# Designing a minibinder against SlyA

The target is the transcriptional regulator SlyA from Oscillospiraceae.

Target sequence: MRDDDSFAVISKIRRGMEVMLLEALKQAGVSGIAPSHGQILLALFDGRRLPMNELAEQIGKTPQTVTVLVKKLAEMGYLKSERVPADRRSSVVSLTEQGERLKPVFQSVCRQLQETQYRGLSQEEIVQLRRMLAVVAENFSAYSREEDIPNV

Starting binder sequence: DDEDEILELLILDFGIDALEDIIRFARRQGMSADEAEPLLEAAVEFFKNLPDDLDLDDPEIIEMLVEIAEASLEDYRQ

Predicted structure:
Amino acid sequence: MRDDDSFAVISKIRRGMEVMLLEALKQAGVSGIAPSHGQILLALFDGRRLPMNELAEQIGKTPQTVTVLVKKLAEMGYLKSERVPADRRSSVVSLTEQGERLKPVFQSVCRQLQETQYRGLSQEEIVQLRRMLAVVAENFSAYSREEDIPNV
Amino acid sequence: DDEDEILELLILDFGIDALEDIIRFARRQGMSADEAEPLLEAAVEFFKNLPDDLDLDDPEIIEMLVEIAEASLEDYRQ
């Protein structure tokens, strides 16, 4: 038995959440949306409008990756992008009405994820888990995608 | 096969992460664009040549990975 199996455990958790998301989307009749596409949609619900680079930062991907993902979501009718008059090199991304109609599905999936994630934990344990995960995530911030963005 | 869609979408996200990790690694190692390019090409070729029992039915997944790799490399040359 290894002293520390955290790497394997975290990977298993992430995979389970992704499968759960994709299964729920398929059950709702939504196809062709990968987990990264879902992160983009989640960032934009409720009429939010975000510049492409800010969207990339929020989901932890490069602007190059986000541009390709946004293009696909726009082809599917869920997103639109508009140039910013003050900065012609910037685009602002927002949901279409069709994209906003996905919100109830995503709200249901998020609730299911939280219920599954916290099953068997007390309220105090949930609070501590969230705090400890935040500390661990911050310890790795120097290796995050933010380092890639400044080197561009 | 519709049953395989979930697997294909998971493979797409795994491929995206792999390409971004390769770029991050190349930058940390100080590689030139000429040195980084074959690493990205090898990753794309890996996904194109998955075993027959995992054969991707949706060519759009590979096209997206290629597009991301090309855009990342173009940006790397800047």

All structures and binding effects described here are computed predictions, and none has been measured in an experiment.

## The outskirts of the interface

After the swap F46Y, how well does this binder bind? About as well as before, the prediction says. Neither phenylalanine nor tyrosine makes steady contact with the target from this spot on binder helix 2, so the added hydroxyl seems to have no partner there.

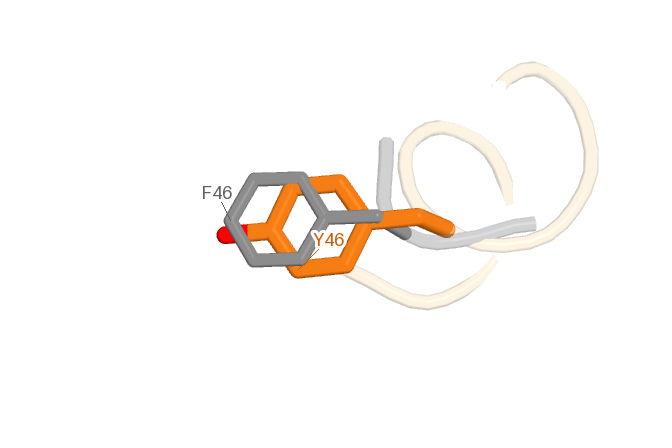
F46Y, with the old side chain gray and the new one orange; target residues, otherwise blue, are too distant to be drawn. In every panel, a dashed line is a polar contact in that particular model; the text counts only contacts that most of the models share.

Is E3Q harmful or helpful? Neither, by the prediction. Glu3, at the start of binder helix 1, only grazes target Lys26, and glutamine holds no lasting contact. That negative charge appears dispensable.

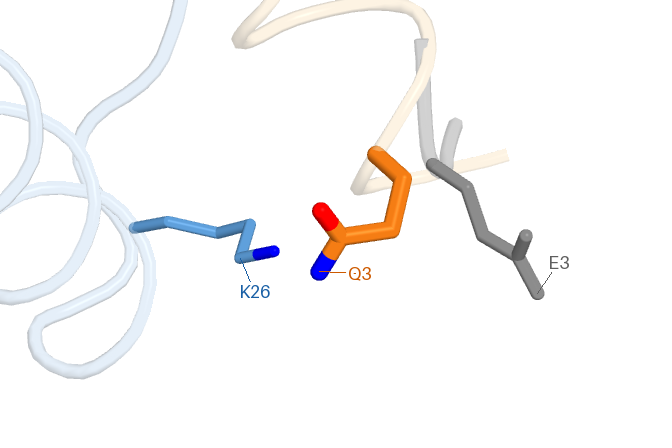
E3Q beside target Lys26.

With R27E, does the binder become less sticky toward the target? No, it is modelled as equally sticky. This swap reverses a charge late in helix 1, but neither side chain engages the target consistently. The starting design remains the running best.

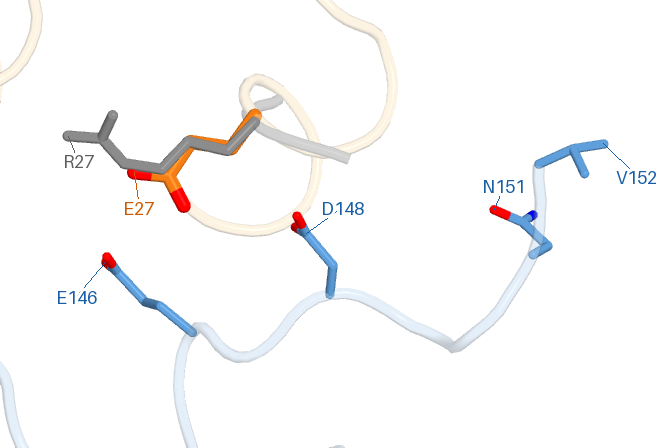
R27E with target Glu146, Asp148, Asn151 and Val152.

## Helix 1 and its surroundings

How does L10I together with I16F look for binding? Poor; predicted binding deteriorates. Binder Ile10 keeps leucine's contact with target Leu22 and adds Arg15 and Glu18. Binder Phe16 lies against target Ala34 and Leu69, whereas isoleucine met Lys61. Nearby, binder Glu5 loses its hold on target Ser31 and Gly32, though it gains a salt bridge to Lys26. The new shapes may seat the helix less well, but this round cannot separate the two swaps, and both are dropped.

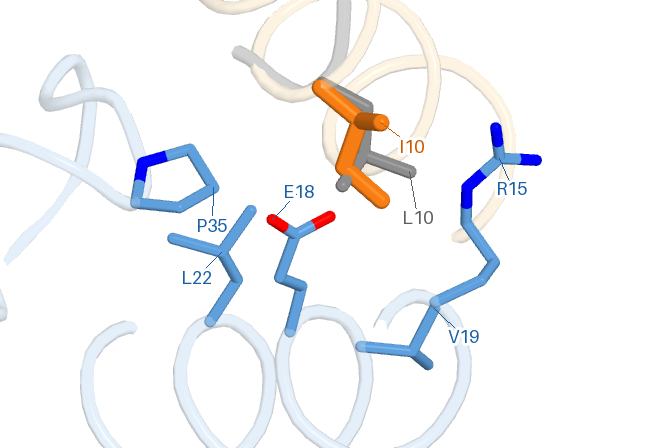
L10I among target Arg15, Glu18, Val19, Leu22 and Pro35.

True or false: relative to the running best, E20L would favor binding. False; it is predicted to disfavor binding greatly. Binder Glu20 rests against target Lys61 and hydrogen-bonds to the backbone of Thr62 and the side chains of Thr62 and Thr65. Leucine still touches Thr62, but its hydrocarbon side chain can make none of those bonds, which probably explains the loss.

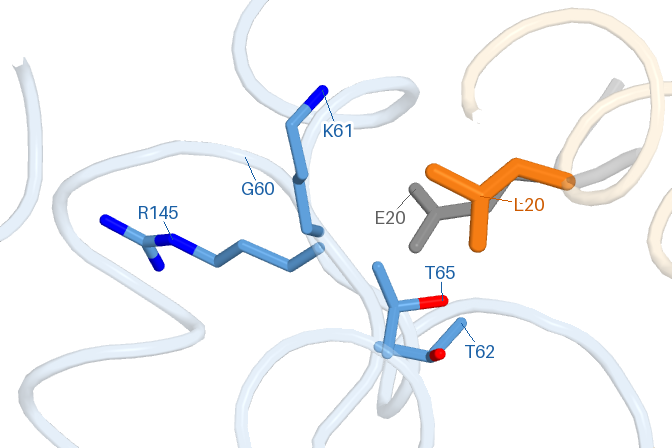
E20L with target Gly60, Lys61, Thr62, Thr65 and Arg145.

Should E45Q be considered a downgrade from the running best? No, it is computed to be a lateral move. Position 45 on binder helix 2 has no stable partner on the target, with or without its charge, and the starting design stays.

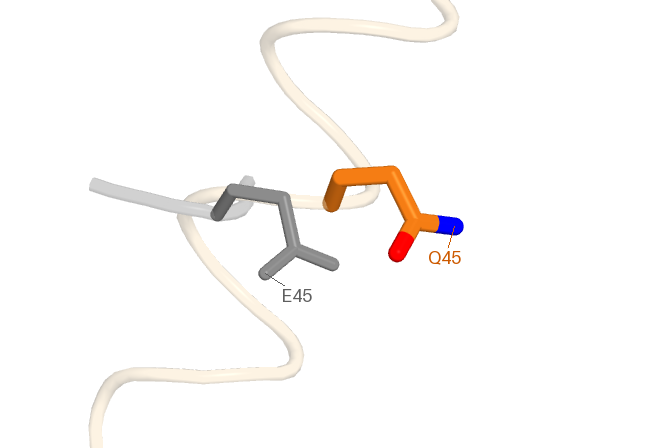
E45Q, with no target residue near enough to draw.

After F14E and E74A, how well does this binder bind? Better than before, according to the prediction. Phe14 on binder helix 1 has no steady contact, while Glu14 forms a salt bridge with target Arg15, despite the like charge of target Glu18 nearby. Position 74 on binder helix 3 stays out of the interface either way. The new bridge is a plausible cause, although neither swap is tested alone. Both enter the running best.

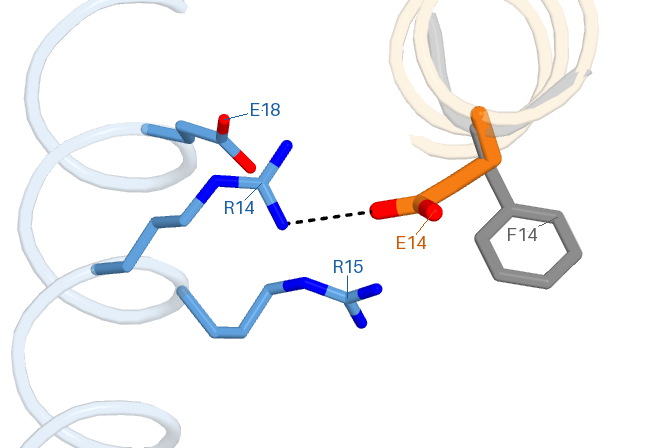
F14E near target Arg14, Arg15 and Glu18.

## The face of helix 3

Is E60Q combined with M64F harmful or helpful? Harmful, by the prediction. Binder Glu60 trades its salt bridge to target Lys72 for a hydrogen bond, while shedding a possible repulsion from target Glu75. Binder Phe64 keeps methionine's contacts with target Val68 and Lys72 and adds Leu69. The lost bridge, the bulky ring or both could be responsible, and the pair is discarded.

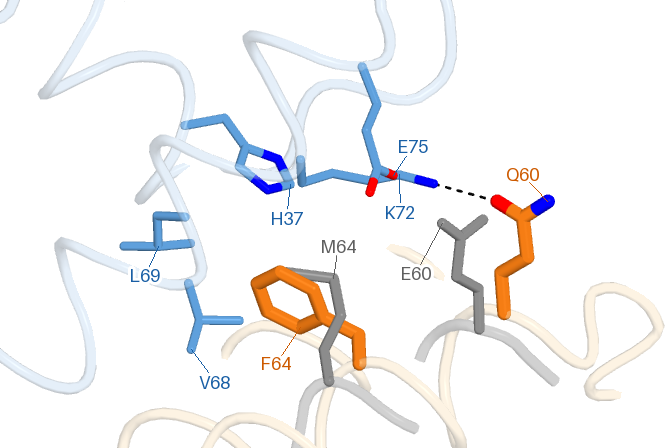
M64F and E60Q with target His37, Val68, Leu69, Lys72 and Glu75.

With M64Q, does the binder become less sticky? No, it is expected to become stickier. Glutamine is roughly as long as methionine and still lies against target Val68 and Lys72, but its amide adds a hydrogen bond to target His37. Binder Ile16 also picks up target Leu69. Adding a polar partner while keeping the packing likely explains the gain, and M64Q joins the running best.

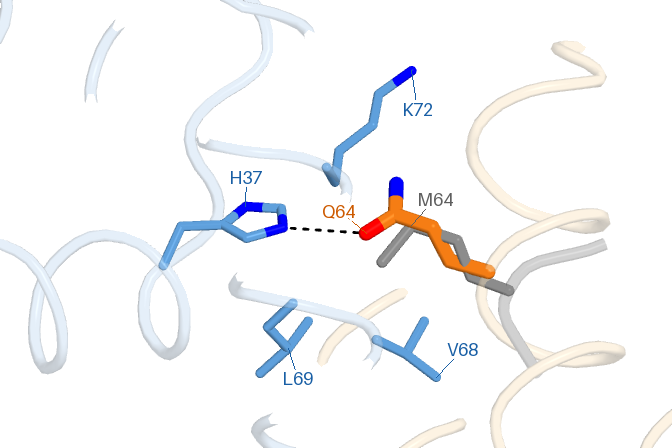
M64Q among target His37, Val68, Leu69 and Lys72.

How does E67Q look for binding? Unremarkable, with predicted binding about unchanged. Binder Gln67 stays against target Val68 but gives up glutamate's salt bridge to Lys71. That bridge seems to be worth little, as is common when water competes for the charges. The swap is not kept.

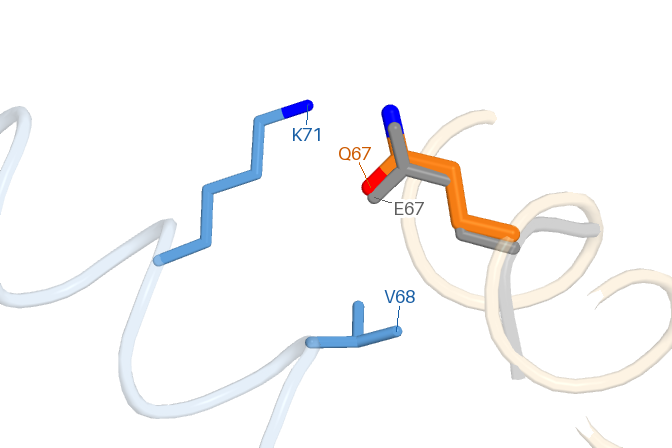
E67Q beside target Val68 and Lys71.

## Across both contact helices

True or false: E20D would favor binding. False; modelled binding weakens. Binder Asp20 keeps the charge and the hydrogen bonds to target Thr62 and Thr65, so its contacts do not explain the result. Being one carbon shorter, it may reach those partners with poorer geometry. Glu20 stays.

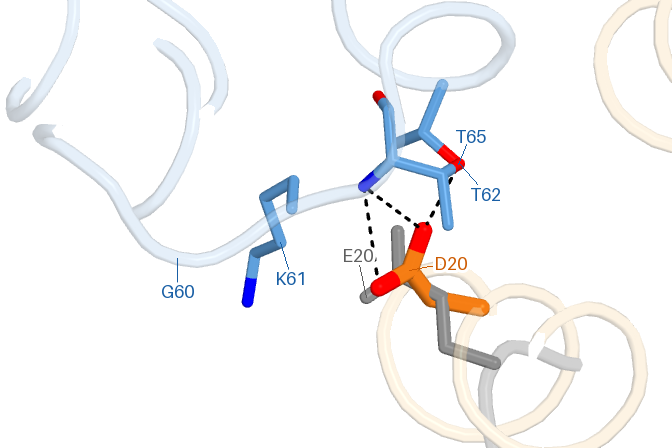
E20D with target Gly60, Lys61, Thr62 and Thr65.

Is the variant with D13P and S72L a downgrade? Yes, a large one in the prediction. Binder Asp13 sits against target Pro35 and hydrogen-bonds to the backbone and side chain of Ser36. Proline loses all of this, merely brushing target Arg14, and may distort helix 1. On helix 3, binder position 72 makes only glancing contact before and after. The binder shifts on the target, and its Asp2 and Ile6 leave target Lys26 and Leu22. Proline is the likelier culprit, though this round does not isolate it.

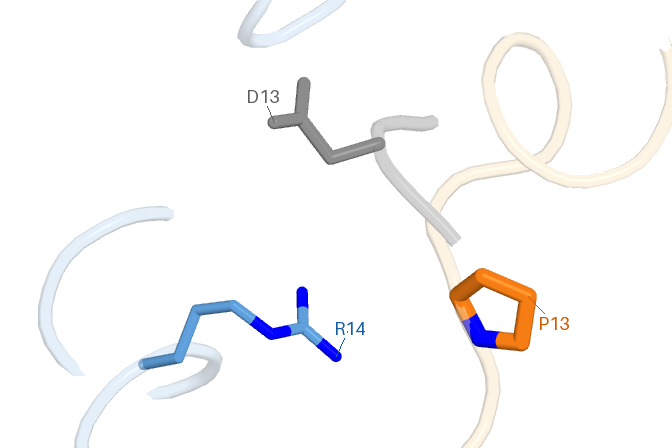
D13P near target Arg14, with the old binder laid onto the new pose.

After Q64F, how well does this binder bind? Far less well, the prediction says. The ring reaches target Leu69 but forfeits the hydrogen bond to His37, and binder Ile16 loses target Lys61 and Leu69. Aromatic bulk here appears to be a poor substitute for the amide and may crowd its neighbors.

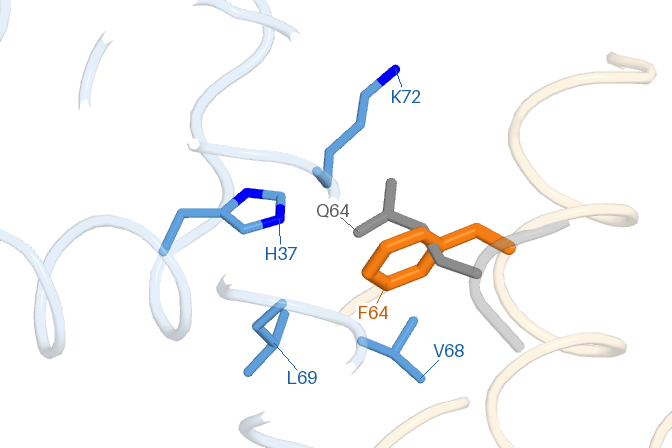
Q64F among target His37, Val68, Leu69 and Lys72.

Is L9N together with A71G harmful or helpful? Harmful, as modelled. On binder helix 1, Asn9 still meets target Gly32, Ile33 and Ala34 but loses leucine's hydrophobic contact with Leu22. On helix 3, Gly71 scarcely reaches the target's Gln64, where alanine rests, and glycine tends to loosen helices. Either change could contribute, and neither is kept.

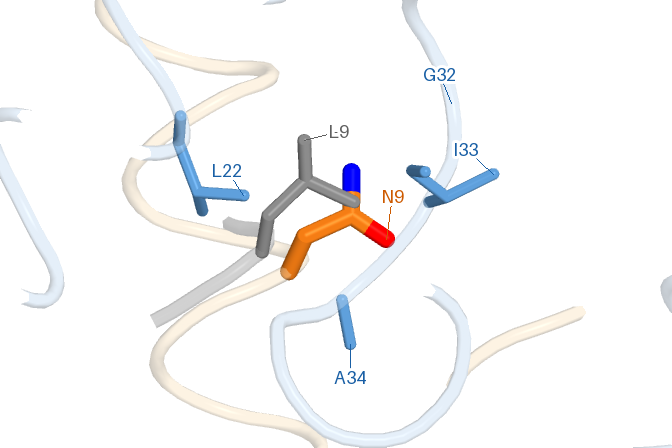
L9N with target Leu22, Gly32, Ile33 and Ala34.

## Helix 3 near target Gln64

With A71L, does the binder become less sticky? No, it is predicted to be about equally sticky. Leucine keeps the contact with target Gln64 and adds Thr67, while binder Asp75 loses its hydrogen bond to that same glutamine. Gain and loss may cancel, and Ala71 stays.

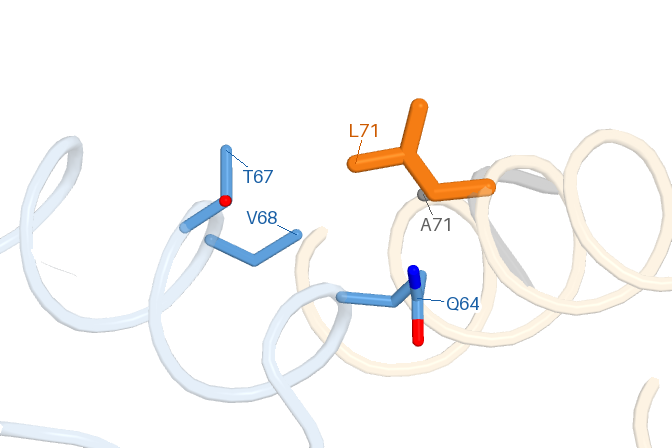
A71L beside target Gln64, Thr67 and Val68.

How does L73I look for binding? Unremarkable, with computed binding much the same. Neither isomer at binder position 73 holds a contact with the target, and the running best stands.

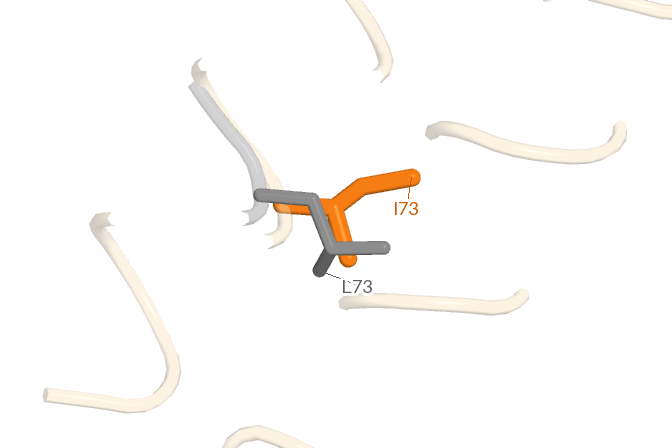
L73I, with no target residue within drawing range.

## The whole interface

The best design overall carries F14E, M64Q and E74A, and is predicted to bind far better than the start, with a confidently modelled interface.

Final binder sequence: DDEDEILELLILDEGIDALEDIIRFARRQGMSADEAEPLLEAAVEFFKNLPDDLDLDDPEIIEQLVEIAEASLADYRQ

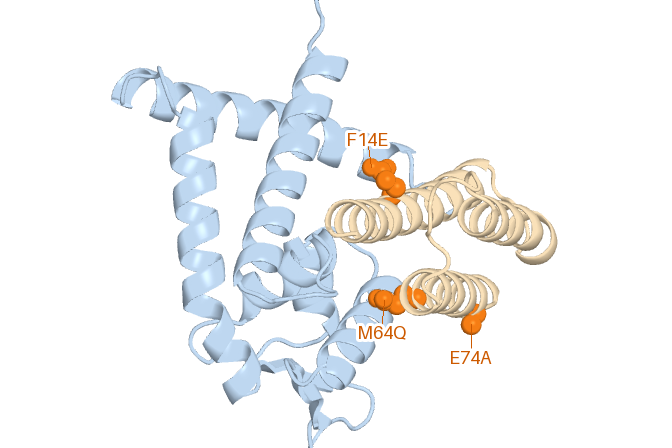
The final complex, with the target pale blue, the binder pale orange and the side chains that differ from the start as orange spheres.

On binder helix 1, the predictions favor well-placed acids. Glu20 has the clearest support: it bonds to target Thr62 and Thr65, and even aspartate falls short. Binder Asp13 bonds to target Ser36, and Glu14 pairs with target Arg14 and Arg15, though their support comes from paired swaps. Binder Asp17, never varied, bridges target Arg14 and Lys61. The favored design also keeps aliphatic side chains at binder positions 6, 9 and 10 around target Leu22, and at position 16 against target Lys61 and Leu69.

On helix 3, the predictions favor glutamine at binder position 64, where it both lies against target Val68 and bonds to His37. Binder Glu60, opposite target Lys72, may be worth keeping, whereas position 67 tolerates losing its charge and position 71 accepts alanine or leucine.

The predictions argue against leucine or a shorter acid at binder position 20 and phenylalanine at 64 and, less certainly, against proline at 13, asparagine at 9 and glycine at 71. Single swaps away from the contact face change little. What they favor most is a polar group that reaches a specific partner on the target while leaving the surrounding packing intact.